Interviewer: The binder, a nanobody, covers a strand and nearby loops and helices on a DUF4174 domain-containing protein from Dyadobacter.

The target is: MMIAIIAAESPRQVLLFYTNSGLEKQKSQMAILNARRKDIRERDIQVSQYSSTRNDLSEWKKWDVDSVNAFTFILVGRDGGEKLRSSEVVSAEKLFGLIDAMPMRKDEMRRNENNKPR

The starting binder, numbered sequentially rather than by antibody convention, is: QVQLQESGGGSVQAGGSLKLSCAASGRTSRIRVMGWFRQAPGQDREFVATIYRTGSTNYADSVKGRFTISRDNAKNTGYLQMNSLKPEDTAVYYCAAGRDGVYDDENSYDYWGQGTQVTVSS

Computed backbone of the complex, before any changes:
Amino acid sequence: MMIAIIAAESPRQVLLFYTNSGLEKQKSQMAILNARRKDIRERDIQVSQYSSTRNDLSEWKKWDVDSVNAFTFILVGRDGGEKLRSSEVVSAEKLFGLIDAMPMRKDEMRRNENNKPR
Amino acid sequence: QVQLQESGGGSVQAGGSLKLSCAASGRTSRIRVMGWFRQAPGQDREFVATIYRTGSTNYADSVKGRFTISRDNAKNTGYLQMNSLKPEDTAVYYCAAGRDGVYDDENSYDYWGQGTQVTVSS
């Protein structure tokens, strides 16, 4: 008999990097994400925001984001890999469409379908 | 503003290996993502592999474990090491690059090479 050990999967990440000149894009992006909190939770998305006015820009360097770029959106998959990089605001449809097309997300949706009550 | 030139294509027997190169010239400091796509006769262009300047990589399932994408930022050159080649890998291979990009969406890339033929015989 096989004994299965289920390990917790890493969350998907949305990383937002912005300067003062990118505040309009940052606010627009957060409004989009906040309007879809249920969909964000369903896809296990962790949203992190990084302002250029912070004393420590280590995450900017880590993700190859120039500290003079007004706005940068990065999607990181559960495997830790970069899937999308955009200097423009990303719509909810584009974000969720991209995630839902990934093999790992399709597997999750199949598992949830099979576990639904009658 | 950016020109891409592929090289390293050719003919090889199944099980063999080839290494493709993509040399970028022009305003290359803006390139944050490089990728490879391929197109067999009568088929749609398909995603092969992508590498972001962060070192993050993505591969099509059909090539995972056999192909390795890499880049040399000092030379502004990307590479695709293709091992364990199969006849179904026969295609024209295109290099693509951009500042922004969705890893597997050819329409998200700004710059394209002319393509290099890879032929794998059984």
């Amino acid at each position: 008999m096989m004994i299965a050990i289920i390990a917790a999967e890493s969350p998907r990440q949305v990383l937002l990097f912005y300067t003062n000149s990118g505040l309009e894009k940052q606010k627009s992006q957060m409004a989009i994400l906040n309007a879809r909190r249920k969909d964000i939770r369903e896809r296990d998305i962790q949203v992190s925001q990084y302002s250029s006015t912070r004393n420590d820009l280590s995450e900017w360097k880590k993700w190859d984001v120039d500290s003079v770029n007004a706005f940068t959106f990065i999607l990181v998959g559960r495997d830790g890999g970069e899937k999308l990089r955009s200097s423009e605001v990303v719509s909810a449809e584009k974000l969720f469409g991209l995630i839902d097309a990934m093999p790992m997300r399709k597997d999750e949706m199949r598992r949830n379908e099979n576990n639904k009550p009658r | 503003q950016v020109q891409l030139q592929e090289s390293g294509g050719g003919s090889v027997q199944a099980g063999g290996s080839l290494k493709l190169s993509c040399a970028a010239s022009g305003r290359t400091s803006r390139i944050r993502v490089m990728g490879w796509f391929r197109q067999a006769p009568g088929q749609d262009r398909e995603f092969v592999a992508t590498i972001y300047r962060t070192g993050s990589t993505n591969y099509a399932d059909s090539v995972k474990g056999r192909f390795t994408i890499s880049r040399d930022n000092a030379k502004n050159t990307g590479y695709l090491q293709m091992n364990s080649l199969k006849p179904e890998d026969t295609a024209v291979y295109y290099c693509a690059a951009g500042r922004d990009g969705v890893y597997d969406d050819e329409n998200s890339y700004d710059y394209w090479g002319q393509g290099t033929q890879v032929t794998v015989s059984s």

Designer: Structures and binding effects here are all predictions and may be mistaken. Substitutions are on the binder, and the residues they contact are the target's. Each variant is compared with the reference, the best design so far.

Interviewer: In CDR2, T54 packs against W63 and hydrogen-bonds to E82, while N58 bonds to E82's backbone and K83. True or false: T54Y+N58R binds less well than the reference.

Designer: True, far less well by prediction, with no reliable pose. Losing both small hydrogen-bonding side chains may loosen the hold on E82.

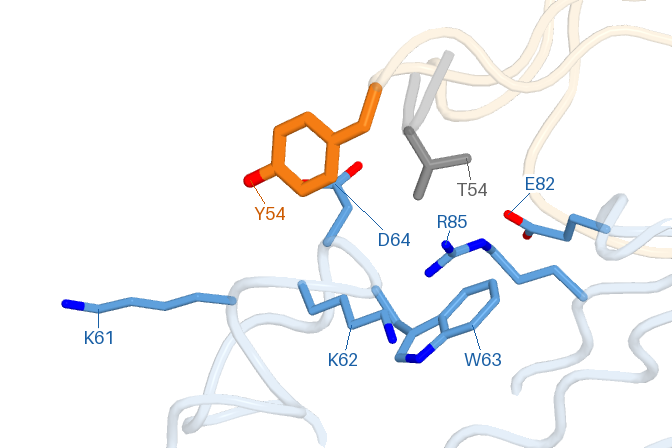
T54Y laid onto the reference pose near W63 and E82, with the old side chain gray, the new orange and target residues blue. The close-ups each come from a single predicted structure, whose polar contacts are dashed; the text follows the consensus of the predictions, so the two can differ.

Interviewer: T54H+Y103I changes that threonine and CDR3's Y103, which lies against K83 and pairs backbones with it. Does binding improve?

Designer: No, predicted binding declines sharply, and the placement is uncertain. Beta-branched isoleucine may fit K83 less well than a flat ring.

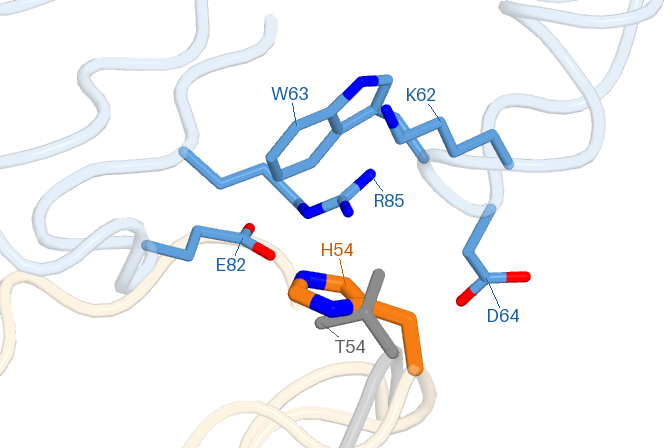
T54H laid onto the reference pose near W63 and E82.

Interviewer: Y52 in CDR2 touches E82 and bonds to K83's backbone. In CDR3, R99 grazes R85 and S87, and G101 pairs backbones with R85. Would Y52L+R99D+G101A+Y103L be a step backward?

Designer: Yes, a large one in the prediction, leaving no dependable pose. Two aromatic rings and a flexible glycine go together, so the cause is unclear.

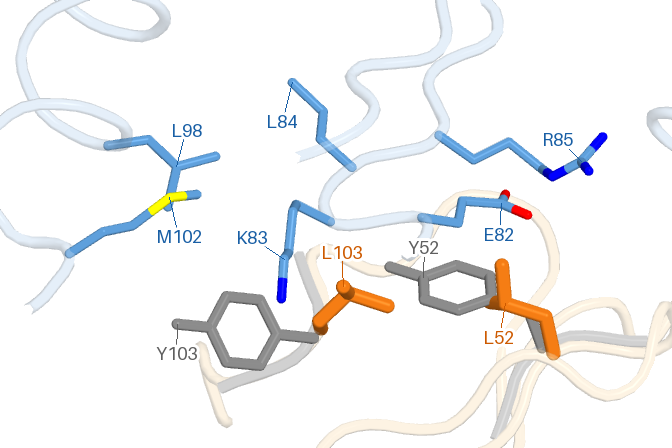
Y52L and Y103L laid onto the reference pose near E82 and K83.

Interviewer: CDR1's R32 salt-bridges D64, bonds to its backbone and rests against the like-charged R85. CDR2's S56 touches E82 and bonds to its backbone. True or false: R32I+S56G weakens binding.

Designer: True, the expected loss is large, and no clear pose emerges. Neither new side chain can hydrogen-bond, which probably matters beside these acidic residues.

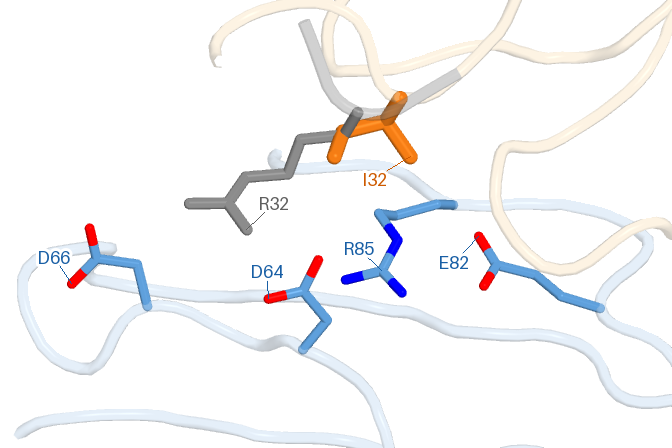
R32I near D64 and R85.

Interviewer: Y52W+S108E changes the tyrosine on E82 and a CDR3 serine with no steady contact. Is binding improved over the reference?

Designer: Yes, predicted binding improves, making this the reference. W52 bonds to E82's backbone instead of K83's and packs against E82 and R85, plausibly because its larger ring spans both. E108 makes no lasting contact, while the binder's D61 now touches the target's P103. Neither substitution is isolated.

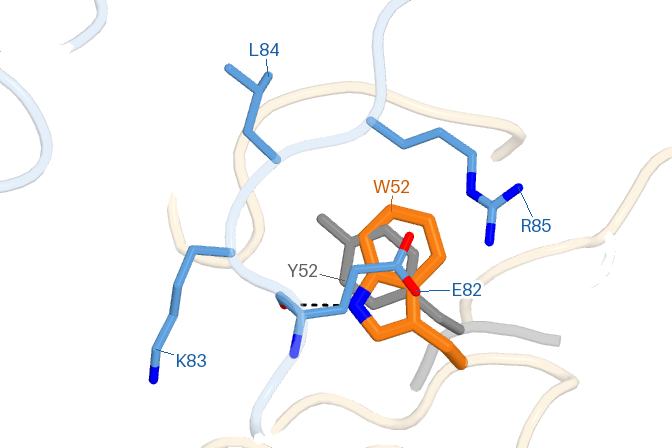
Y52W near E82, K83 and R85.

Interviewer: CDR1's R30 has no steady partner, and T54 now lies against W63 and D64. Would R30S+T54R be a step backward?

Designer: No, the prediction is more like standing still, so the reference stays. S30 finds no partner either. R54 packs on W63 and salt-bridges E82, but repulsion from nearby R85 may offset that.

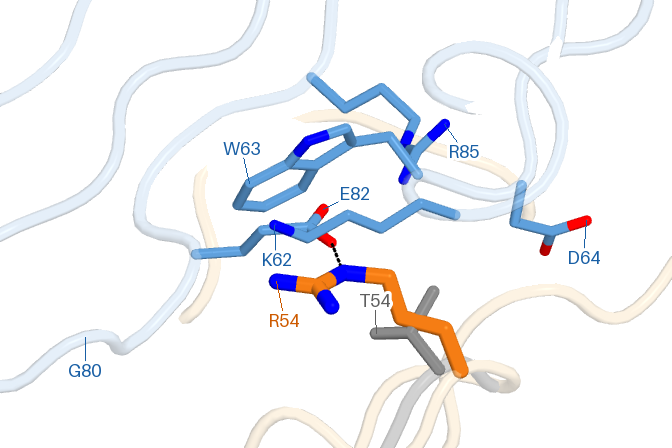
T54R near W63, E82 and R85.

Interviewer: CDR3's D100 rests on R85, and Y103 on K83. True or false: D100G+Y103R binds less well.

Designer: True, much less well as modelled, with no trustworthy pose. Removing an acid and adding a base probably suits this basic strand poorly.

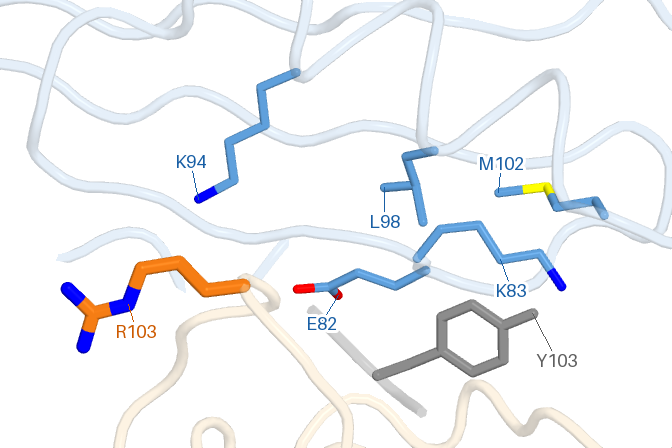
Y103R laid onto the reference pose near K83 and L98.

Interviewer: R32 holds D64, CDR2's T57 brushes G81, R99 brushes R85, and G101 pairs with R85. Does R32P+T57R+R99P+G101D improve binding?

Designer: No, computed binding falls steeply, and the pose is unresolved. Proline cannot replace R32's salt bridge, and aspartate may crowd the backbone pairing.

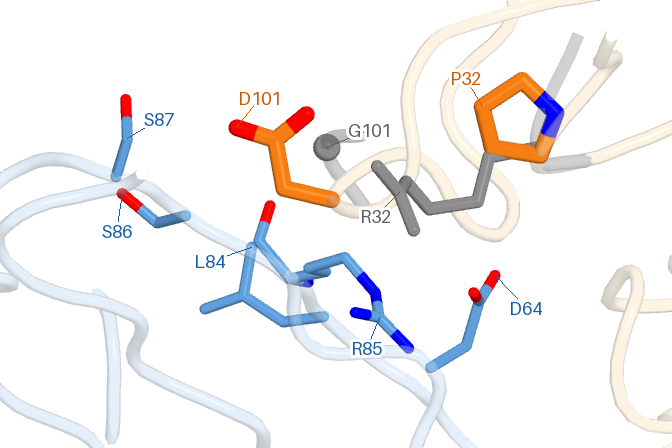
G101D and R32P laid onto the reference pose near D64 and R85.

Interviewer: CDR2's R53 salt-bridges D64, while S56, D100 and Y103 meet E82, R85 and K83 respectively. Is R53K+S56R+D100E+Y103L a setback?

Designer: Yes, a major predicted setback, without a credible pose. Positions 53 and 100 keep their charges, so I suspect the lost serine or tyrosine.

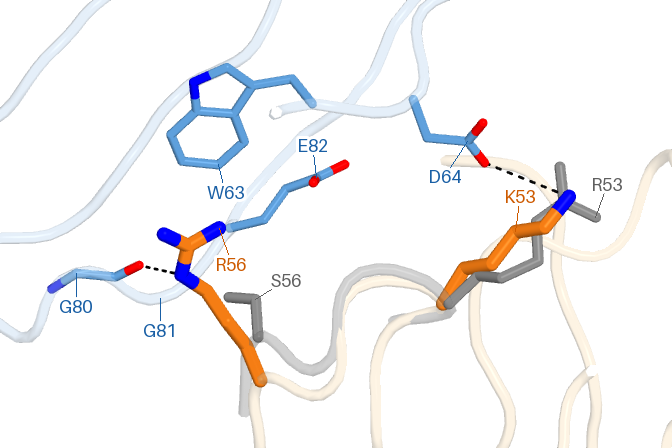
S56R and R53K near D64 and E82.

Interviewer: W52 spans E82 and R85, N58 bonds to E82 and K83, R99 skims R85, and Y103 lines K83. True or false: W52F+N58G+R99I+Y103F weakens binding.

Designer: True, greatly by prediction, and no pose is convincing. The rings stay aromatic, but all four side chains lose their polar groups, which may cost hydrogen bonds.

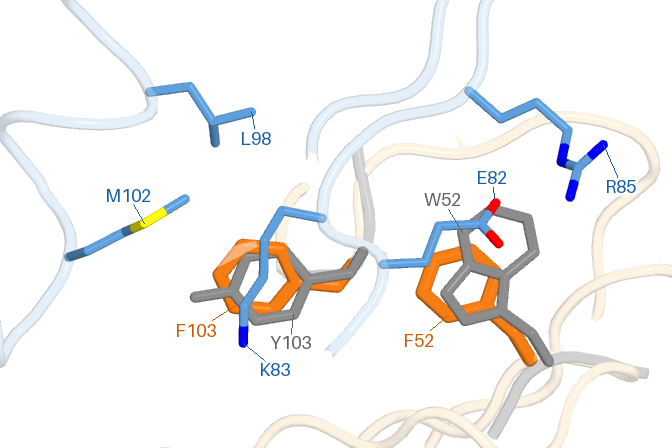
Y103F and W52F near E82, K83 and R85.

Interviewer: S56Q+Y103H changes the serine bonded to E82 and the tyrosine on K83. Any improvement?

Designer: No, expected binding drops heavily, with no settled placement. Both stay polar, which suggests that shape matters too.

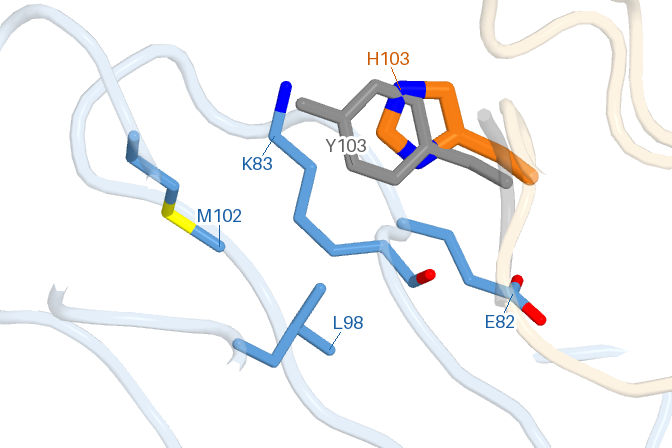
Y103H near K83 and L98.

Interviewer: Would S56G+Y103G, at those same contacts with E82 and K83, be a step backward?

Designer: Yes, modelled binding worsens greatly, and the pose is again doubtful. Glycine could keep the backbone pairing, but offers no side-chain packing and may loosen the loops.

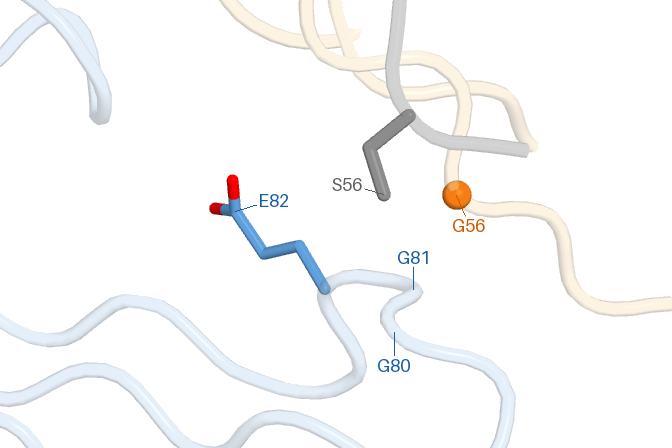
S56G near G81 and E82.

Interviewer: R99 only skims R85, while D100 packs against it. True or false: R99P+D100E binds less well.

Designer: False, it is predicted to bind better and becomes the reference. P99 still just skims R85. E100 packs on R85 and S86 and bonds to S87's backbone and side chain, restoring contacts D100 has in the starting design. The binder's E108 also gains a salt bridge with K94. Glutamate's reach may help, as may proline stiffening the loop.

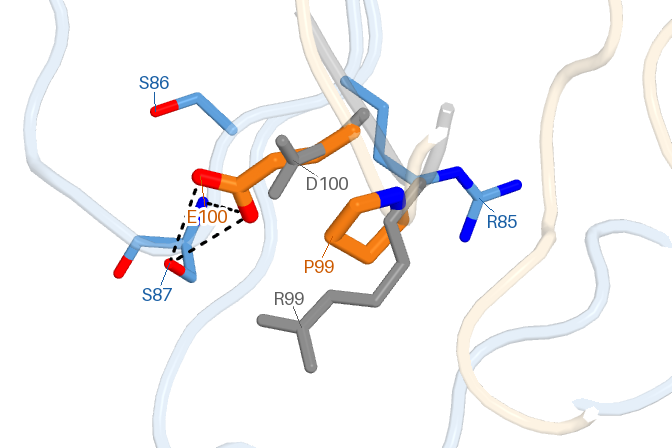
D100E and R99P near R85, S86 and S87.

Interviewer: W52 covers E82 and R85, T54 touches W63 and D64, E100 holds S87, and E108 pairs with K94. Does W52F+T54S+E100G+E108A improve binding?

Designer: No, predicted binding declines sharply. F52 keeps only its packing on E82, S54 touches only W63, G100 hardly reaches R85, and A108 loses K94. The smaller side chains apparently give up too much together.

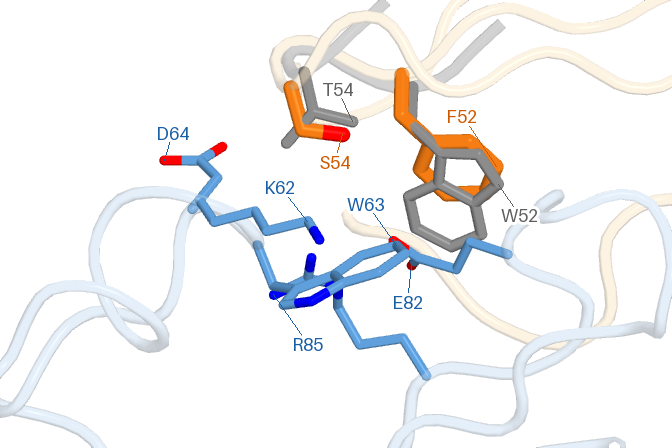
T54S and W52F near W63, E82 and R85.

Interviewer: CDR3's V102 packs against L98, while S56, E100 and Y103 hold E82, S87 and K83. Would S56K+E100A+V102T+Y103K set the binder back?

Designer: Yes, far back in the prediction, with no reliable pose. Threonine brings a hydroxyl to a hydrophobic contact, and lysine at 103 may repel K83.

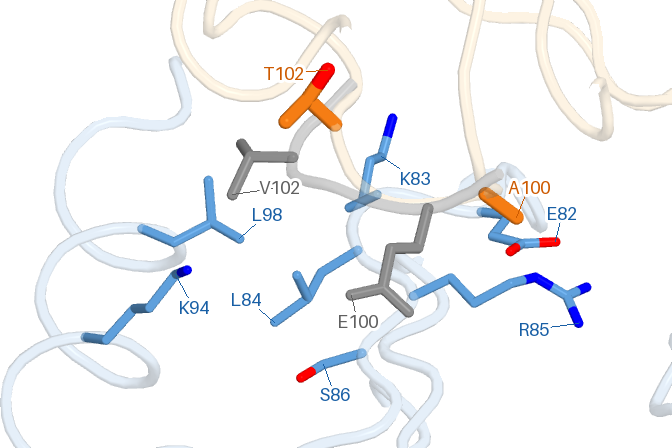
E100A and V102T laid onto the reference pose near R85 and L98.

Interviewer: T54 touches W63 and D64, whereas CDR1's V33 and CDR3's D104 and E106 have no steady partners. True or false: V33L+T54R+D104N+E106P weakens binding.

Designer: False, computed binding improves, and this becomes the reference. R54 again packs on W63 and salt-bridges E82 near R85, while the other three remain without steady contacts. Since T54R alongside R30S brings no gain, the contacts don't explain this; loop shape might contribute.

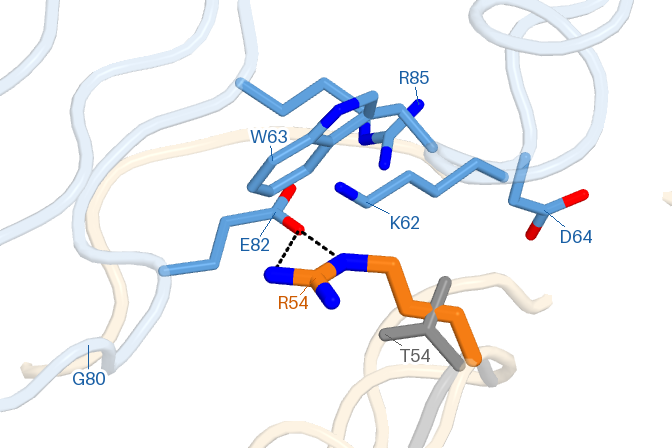
T54R near W63, E82 and R85.

Interviewer: R30 and L33 lack steady partners, E100 lies along R85 to S87, and E108 pairs with K94. Does R30S+L33V+E100D+E108S improve on the reference?

Designer: No, expected binding falls a long way. S30 and V33 make no steady contact, D100 keeps only R85, and S108 loses K94. The missing S87 bonds and salt bridge are likely contributors.

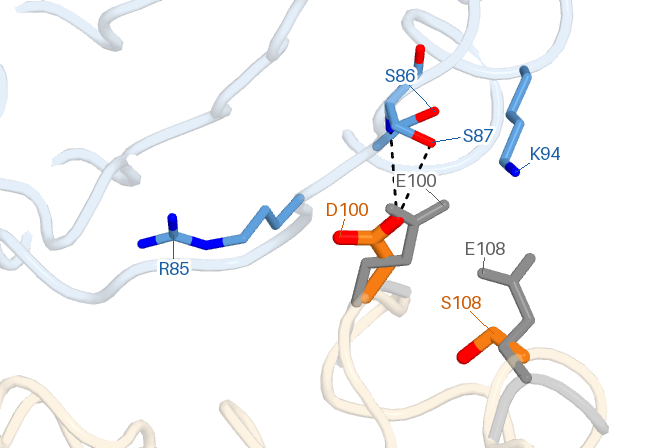
E100D and E108S near R85, S87 and K94.

Interviewer: Which design is best overall?

Designer: The one carrying V33L+Y52W+T54R+R99P+D100E+D104N+E106P+S108E. It is predicted to bind far better than the start, with a confidently modelled interface.

Its sequence is: QVQLQESGGGSVQAGGSLKLSCAASGRTSRIRLMGWFRQAPGQDREFVATIWRRGSTNYADSVKGRFTISRDNAKNTGYLQMNSLKPEDTAVYYCAAGPEGVYNDPNEYDYWGQGTQVTVSS

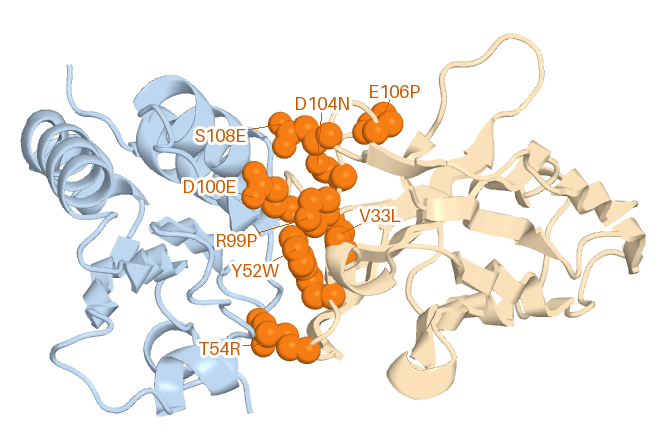
The whole final complex, target pale blue and binder pale orange, with side chains that differ from the start as orange spheres.

Interviewer: What does this target want from a binder?

Designer: The predictions favor backbone pairing with the target's K83 and R85 through the binder's Y103 and G101, and hydrophobic V102 against L98. On the acidic side, they favor arginines at 32 and 53 for D64, tryptophan at 52 across E82 and R85, and small polar S56 and N58 for E82's backbone. Arginine at 54 suits E82, without a clear benefit of its own. Glutamates at 100 and 108 reach S87 and K94.

They argue against trimming these contacts, adding positive charge beside K83, or replacing R32, S56, N58, G101 or Y103. Every variant changes several residues, though, so each preference is an inference.